Q: Which surface of the target does the binder cover?

A: The target is a SnoaL-like protein from Marinicella. The binder lies across a set of strands and neighbouring loops, where hydrophobic side chains sit among charged ones. All structures and binding changes here are computed by a model that judges predicted interfaces, not measured.

Q: Here is the target: MNNDPLKITELYFNLSNQANLNAIELLFHPEATYSSAHTGLYYGIDDIMAMMKKFFDQFSSIHWQINAMKATDQHITETEFTCLTTDHSGVVVERSGVERLVVVDALIRHVEVR

And here is the starting binder: VNDDDFDFDGLDFDGDLSLDELLRLGKIAAAQGNEDARVRLLARVLEKFQNDPDFEKIVREFHEAAQLP

Predicted starting complex, target first:
């Protein structure tokens, strides 16, 4: 049951599109790490969730469009995304990237956003 | 060691790699900008050492060694 790095990843993006940070928190192992080319490296769920709250608070809306998603390893998914953000002044920005999730025992252990 | 020349396509990521080997390979992958290899190596560190009493320290050491440029 190499279950569901893809299912966990789909849920993660769906919850992100709902801005449901409380539900997202339940997907992470307490000692998970998060690495972003733009914001840096975070160790542990508390710092990850503080970073996500700060990020989501910048926007009146955010949408992650999944362009492709695949399992590249028994634990790793790779998602090509386009992220559309609208800030509180109404400015719309579009950014594309690649996000890799490491999922072990149905919990996210690492997120790599590039 | 010829870090710039290492070919991760030939590496058996499921082999019995020691922590020292995982750290060295992680540094090579980062220097090459090989994001896929870097994350695959991290996954092996997480899987192999998840019950080690020094797990948190090992994870920090990997991230420090394998920083992307």
């Amino acid at each position: 049951m190499n279950n569901d790095p893809l299912k966990i990843t789909e849920l993660y993006f769906n919850l992100s599109n709902q801005a449901n940070l409380n539900a997202i928190e339940l997907l992470f192992h307490p000692e998970a790490t998060y690495s972003s080319a733009h914001t840096g490296l975070y160790y542990g769920i508390d710092d990850i969730m503080a970073m996500m709250k700060k990020f989501f608070d910048q926007f009146s809306s955010i949408h992650w469009q999944i362009n492709a998603m695949k399992a590249t390893d028994q634990h790793i998914t790779e998602t090509e995304f386009t992220c559309l953000t609208t800030d509180h002044s109404g400015v719309v920005v579009e950014r594309s990237g690649v996000e890799r999730l490491v999922v072990v025992d149905a919990l996210i252990r690492h997120v790599e956003v590039r | 060691v010829n870090d710039d020349d290492f070919d991760f396509d030939g590496l058996d990521f499921d082999g019995d790699l020691s922590l020292d080997e995982l750290l060295r390979l992680g540094k090579i992958a980062a220097a090459q900008g090989n994001e896929d290899a870097r994350v695959r190596l991290l996954a092996r560190v997480l899987e192999k050492f998840q019950n080690d009493p020094d797990f948190e320290k090992i994870v920090r050491e990997f991230h420090e060694a394998a920083q992307l440029p």

How do they meet?

A: The binder's second helix runs over the target's I76, V102 and H110, with salt bridges to D73, R100 and E112. Its third helix lies against the target's T33, L41 and Y43. Each trial makes substitutions in the running best, initially this starting binder, and is compared with it.

Q: What happens with L42W and Q67K together?

A: The binder's L42, in the second helix, rests against the target's H110, while Q67, in a loop, has no lasting contact. Predicted affinity is far lower. The model cannot place this variant reliably, and the pairing hides which substitution is responsible.

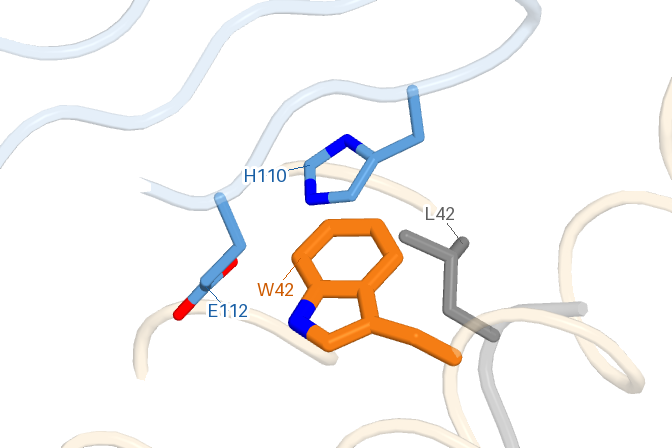
L42W beside the target's H110 and E112, with the old side chain gray, the new one orange and target residues blue. Only one of the repeated predictions is pictured each time, with dashes for its possible hydrogen bonds; some don't hold up in repeat predictions, and the text doesn't count them.

Q: And E35N with L42A?

A: The binder's E35, also in the second helix, forms a salt bridge with the target's R100 and touches R114, and L42 meets H110. The modelled interaction gets much weaker. No dependable binding arrangement emerges. Losing a charge pair or hydrophobic contact could each contribute.

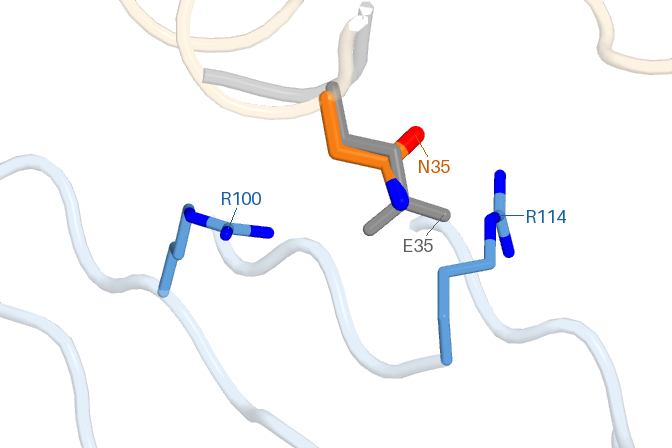
E35N with the target's R100 and R114.

Q: What does L42W do alone?

A: It replaces the leucine against the target's H110, and is expected to reduce affinity sharply. The binder's placement is again uncertain. Tryptophan suffices for the loss in this setting, perhaps because its large ring fits poorly among the present neighbours.

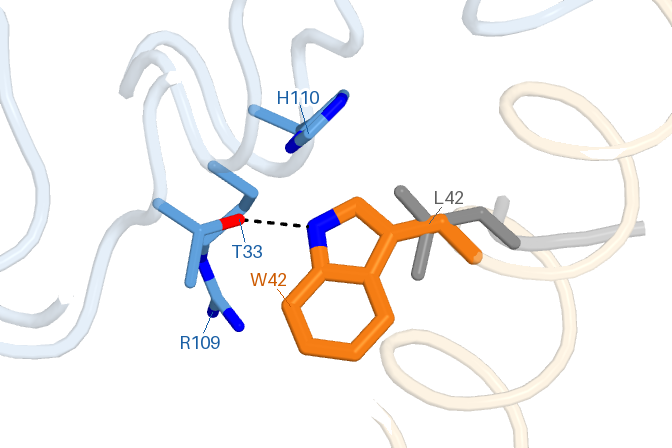
L42W with the target's T33, R109 and H110.

Q: How about R40T?

A: The binder's R40, in the second helix, hydrogen-bonds to the backbone of the target's T72 and lies against I76. Predicted affinity hardly changes, so the start remains the running best. Threonine only grazes D73 and I76, suggesting that the arginine's contacts add little.

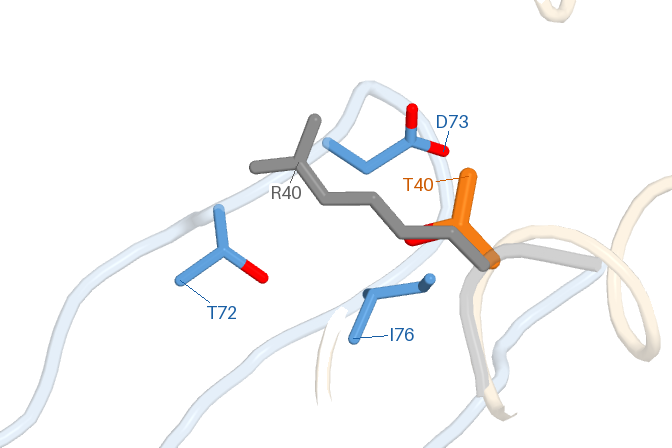
R40T with the target's T72, D73 and I76.

Q: What follows from E35K?

A: It reverses the charge of the glutamate paired with the target's R100. The variant is far less likely to bind, by the model. It has no trustworthy position on the target, but a lysine facing R100 and R114 would plausibly be repelled.

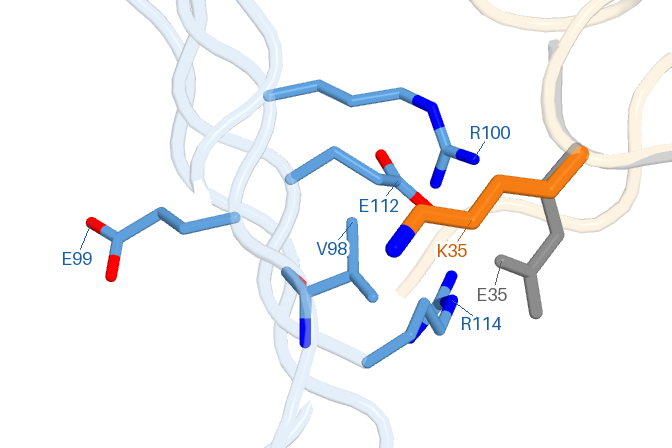
E35K overlaid on the earlier design's pose, near the target's R100, E112 and R114.

Q: What about A43L?

A: The binder's A43, in the second helix, sits against the target's I76 and V102. Predicted affinity falls steeply. The model finds no settled arrangement. Leucine suits hydrophobic neighbours chemically, so the likely trouble is lack of room.

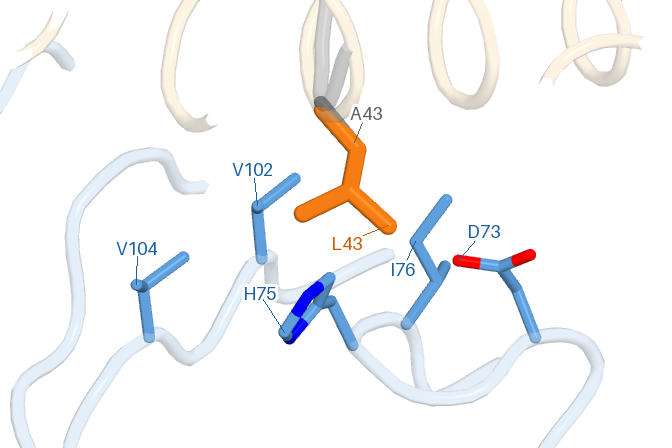
A43L overlaid on the earlier design's pose, near the target's I76, V102 and V104.

Q: And A43R?

A: The same alanine against the target's I76 and V102 becomes long and charged. This is expected to reduce affinity greatly. With placement uncertain here too, bulk is the likeliest problem shared by leucine and arginine.

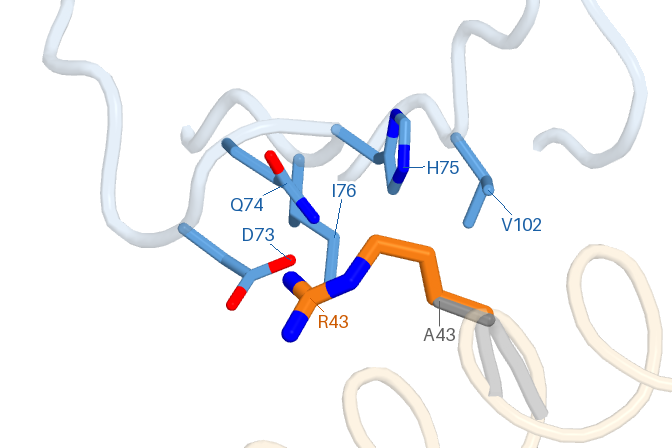
A43R overlaid on the earlier design's pose, near the target's D73, I76 and V102.

Q: How do D36W and H63W fare together?

A: The binder's D36, in the second helix, lies near the target's like-charged E78. H63, in the third, hydrogen-bonds to T33 and touches L41 and Y43. The modelled interaction becomes far weaker. No reliable complex is predicted. Either large ring might crowd the interface, outweighing any relief of repulsion.

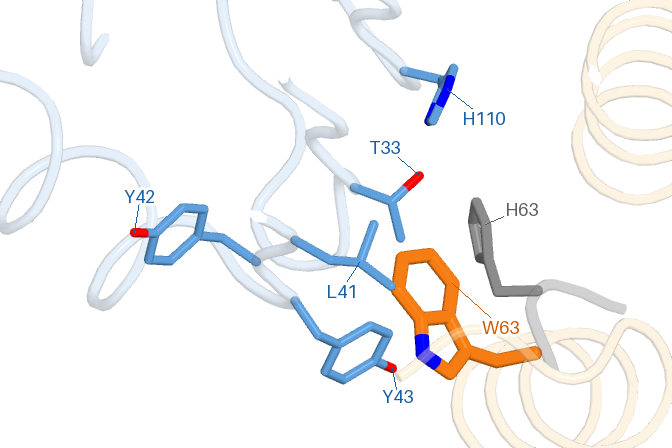
H63W with the target's T33, L41 and Y43.

Q: What if E35K and A43L are combined?

A: They replace the glutamate paired with the target's R100 and the alanine against I76 and V102. By the model, binding is much less likely. The binder's position stays unresolved, as with each substitution alone.

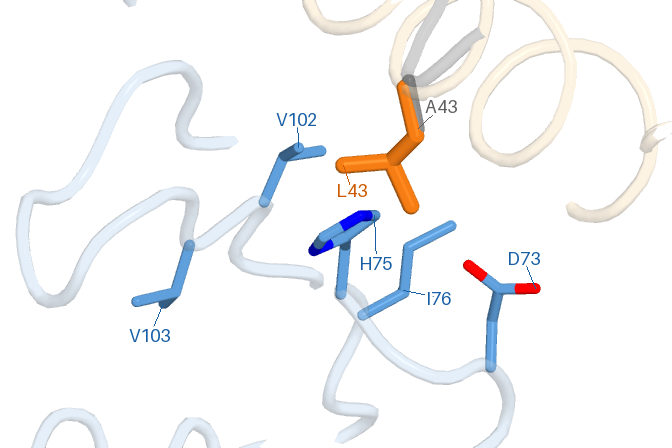
A43L overlaid on the earlier design's pose, near the target's H75, I76 and V102.

Q: What does E35R do?

A: It removes the glutamate that bridges to the target's R100 and touches R114. Predicted affinity is much lower. The model cannot seat the binder with any certainty. As with lysine, positive charge beside two target arginines is a probable cause.

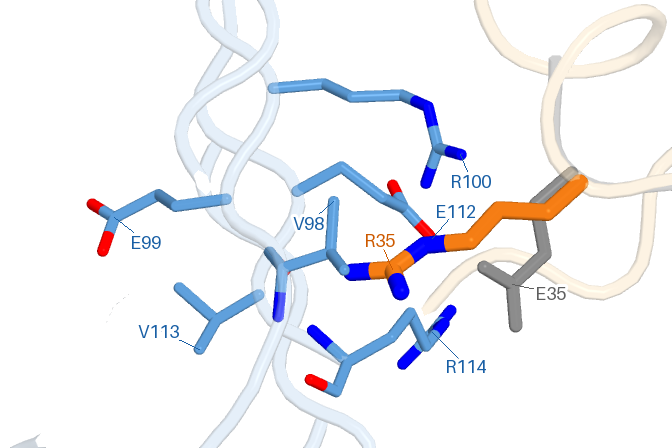
E35R overlaid on the earlier design's pose, near the target's R100, E112 and R114.

Q: And R60Q with H63A?

A: In the binder's third helix, R60 leans on the target's Y43, while H63 contacts T33, L41 and Y43. The pair is expected to reduce affinity severely. No convincing arrangement appears. Shortening both side chains may loosen this helix's hold, though their effects cannot be separated.

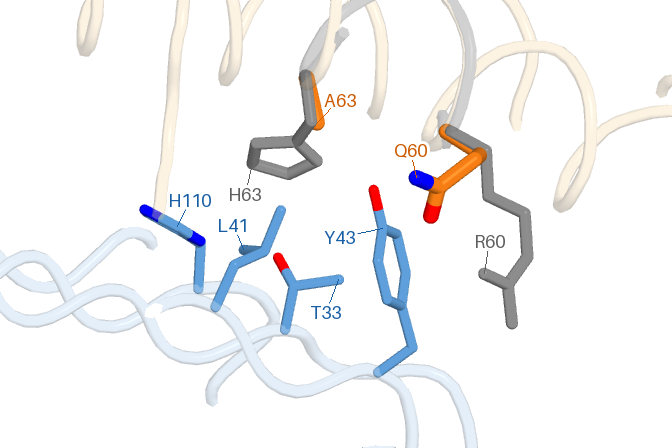
H63A and R60Q overlaid on the earlier design's pose, near the target's T33, L41 and Y43.

Q: What comes of E47M?

A: The binder's E47, in the second helix, touches and hydrogen-bonds to the target's H75. Predicted affinity is higher, and this becomes the running best. Methionine keeps contact with H75 and reaches V104, while the binder's R40 gains a salt bridge with D73. A flexible hydrophobic chain probably suits the valine well enough to repay the lost hydrogen bond.

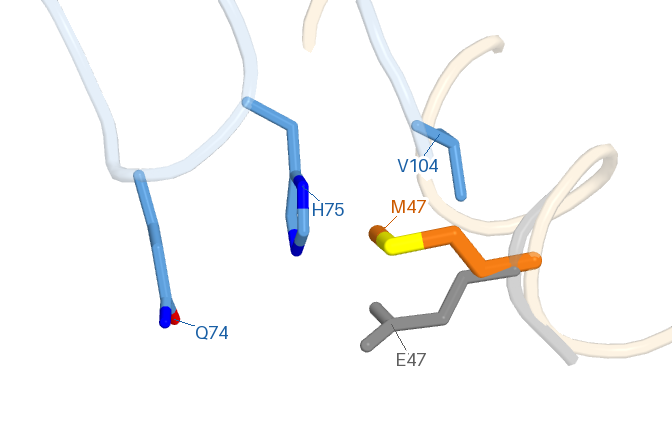
E47M with the target's H75 and V104.

Q: With M47 in place, what do L42W and L46H do?

A: The binder's L42 meets the target's H110, and L46, one helical turn along, touches R109. The modelled interaction gets stronger, so both join M47 in the running best.

W42 spans the target's T33, L41 and H110. H46 touches A32, T33 and R109, hydrogen-bonding to T33 and to both the side chain and backbone of R109. The binder's F55 and E56 now reach Y43, which R60 leaves. H63 loses its hydrogen bond to T33, and E35 loses its R100 salt bridge and sits near E112.

Broader contact and new hydrogen bonds plausibly explain the gain. Since L42W alone lowers predicted affinity in the starting binder, its fit seems to depend on H46, M47 or both. Neither new substitution can take sole credit.

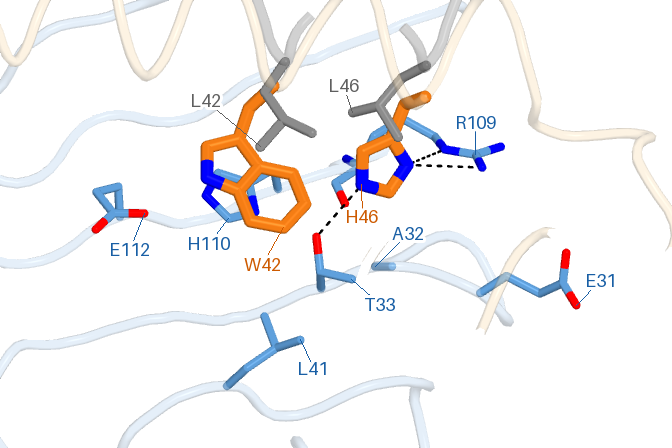
L46H and L42W with the target's A32, T33, L41, R109 and H110.

Q: How about E35M with R38Q?

A: The binder's E35 is near the target's like-charged E112, with which R38, on the same helix, forms a salt bridge. Predicted affinity stays about level, and neither is kept. M35 lies against E112 and R114, which Q38 only brushes. Removing a repulsion may offset losing an attraction.

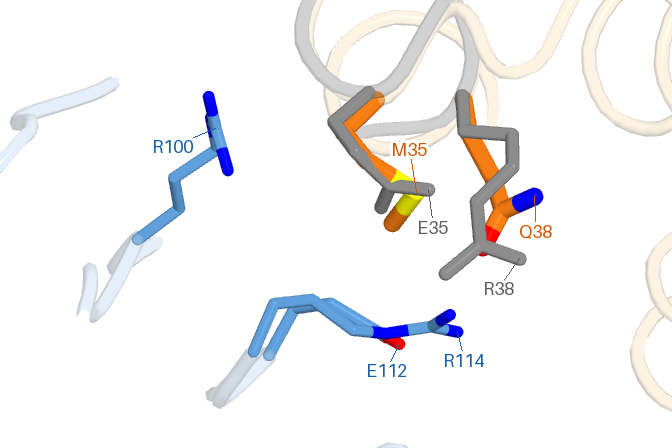
E35M and R38Q with the target's R100, E112 and R114.

Q: What about R40G?

A: The binder's R40 now bridges to the target's D73, besides contacting I76 and the T72 backbone. The modelled interaction is essentially unchanged, and the running best stands. Glycine scarcely reaches I76, while the binder's D36 gains a salt bridge with R100. As with threonine, the arginine seems dispensable.

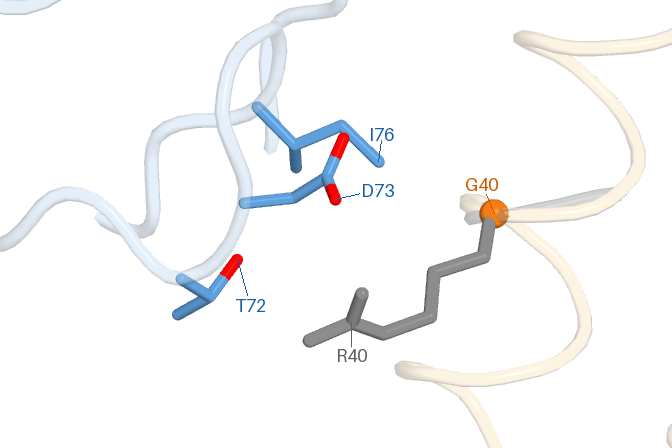
R40G with the target's T72, D73 and I76.

Q: And F55M?

A: The binder's F55, in the third helix, rests against the target's E31 and Y43. Binding is about as likely as before, by the model, so phenylalanine stays. Methionine retains only E31, but the binder's V59 picks up the target's L41, one of several shifts that may compensate.

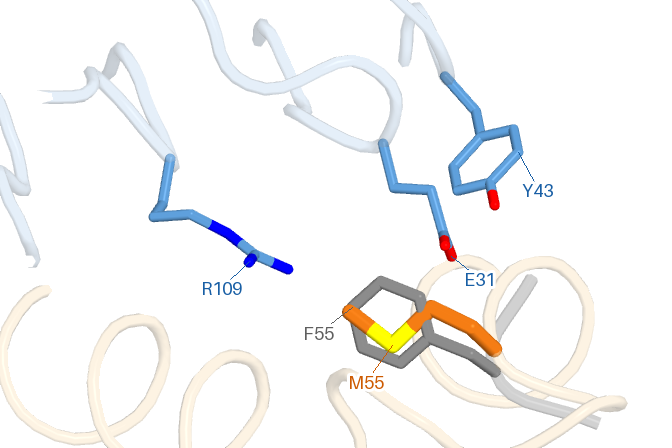
F55M with the target's E31, Y43 and R109.

Q: What happens with V39I and E56Q?

A: The binder's V39, in the second helix, contacts the target's I76, R100 and E112, while E56, in the third, touches Y43. Predicted affinity is lower, and both are dropped. I39 trades E112 for V102, and Q56 still meets Y43. The binder's W42 loses T33, and V59 loses Y43. Isoleucine's extra bulk may nudge the helices, but the glutamine could also be responsible.

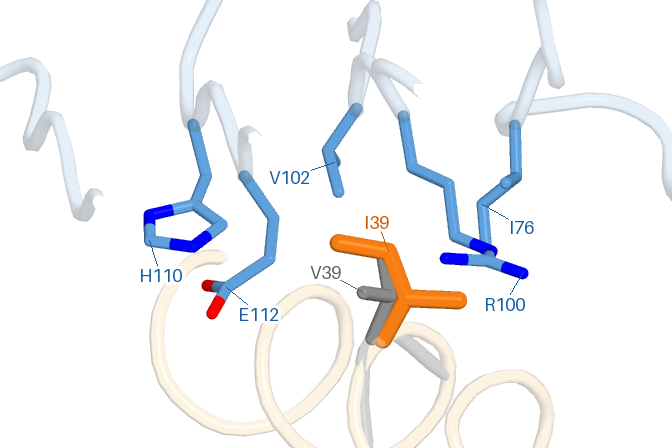
V39I with the target's I76, R100, V102 and E112.

Q: What does R38K do?

A: The binder's R38 pairs with the target's E112. No real change in affinity is expected, and arginine stays. Lysine preserves that salt bridge, so either positive side chain appears to serve, although the binder's R44 loses its bridge to D73.

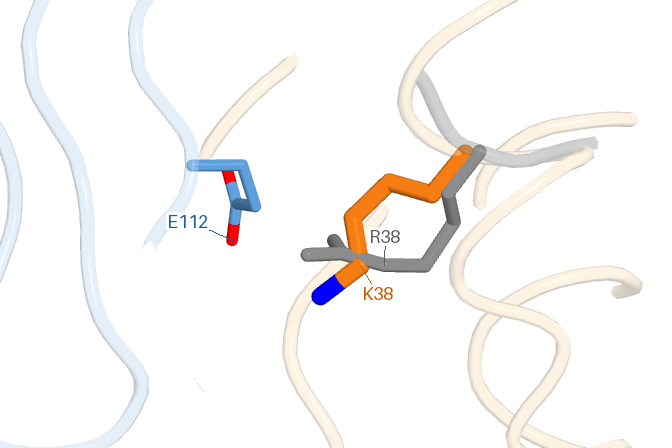
R38K with the target's E112.

Q: And E35Q?

A: It neutralises the binder's glutamate near the target's E112. The modelled interaction gets far weaker. Q35 hydrogen-bonds to R100 and touches R114, and these contacts do not explain the loss. Nor is negative charge strictly required, since methionine is tolerated alongside R38Q.

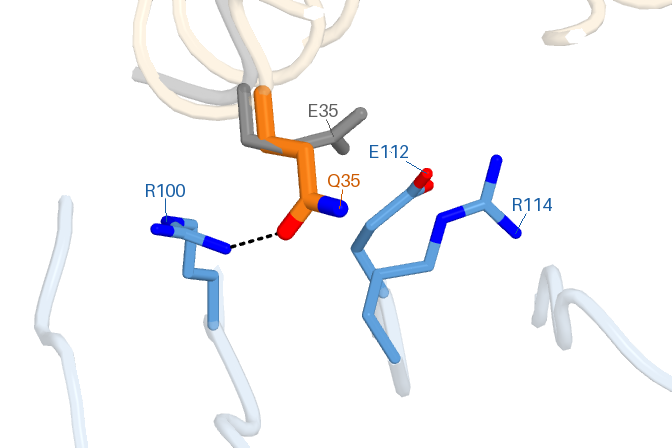
E35Q with the target's R100, E112 and R114.

Q: Which design is best overall?

A: The one carrying E47M, L42W and L46H. Its predicted affinity is far higher than the start's, and the model is confident of its interface.

Its sequence is: VNDDDFDFDGLDFDGDLSLDELLRLGKIAAAQGNEDARVRLWARVHMKFQNDPDFEKIVREFHEAAQLP

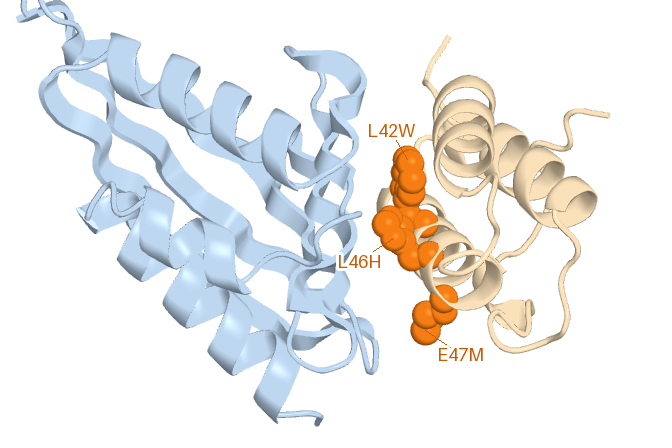
The final complex, with the target pale blue, the binder pale orange and side chains that differ from the start as orange spheres.

Q: What does this target want from a binder?

A: The predictions favor a second helix with flexible, hydrophobic M47 against the target's H75 and V104. In that setting they favor W42 and H46 together, a broad ring over T33, L41 and H110 beside a hydrogen-bonding one at T33 and R109. They favor small A43 against V102 and, less certainly, V39 against I76.

The binder's third helix covers the target's L41 and Y43. H63 seems worth keeping there, though it changes only in paired trials. Position 38 accepts arginine or lysine opposite the target's E112, position 40 tolerates small residues, and position 55 accepts phenylalanine or methionine.

The predictions disfavor bulk at binder position 43, tryptophan at 42 without its accompanying substitutions, and lysine, arginine or glutamine at 35, where glutamate is the safest choice.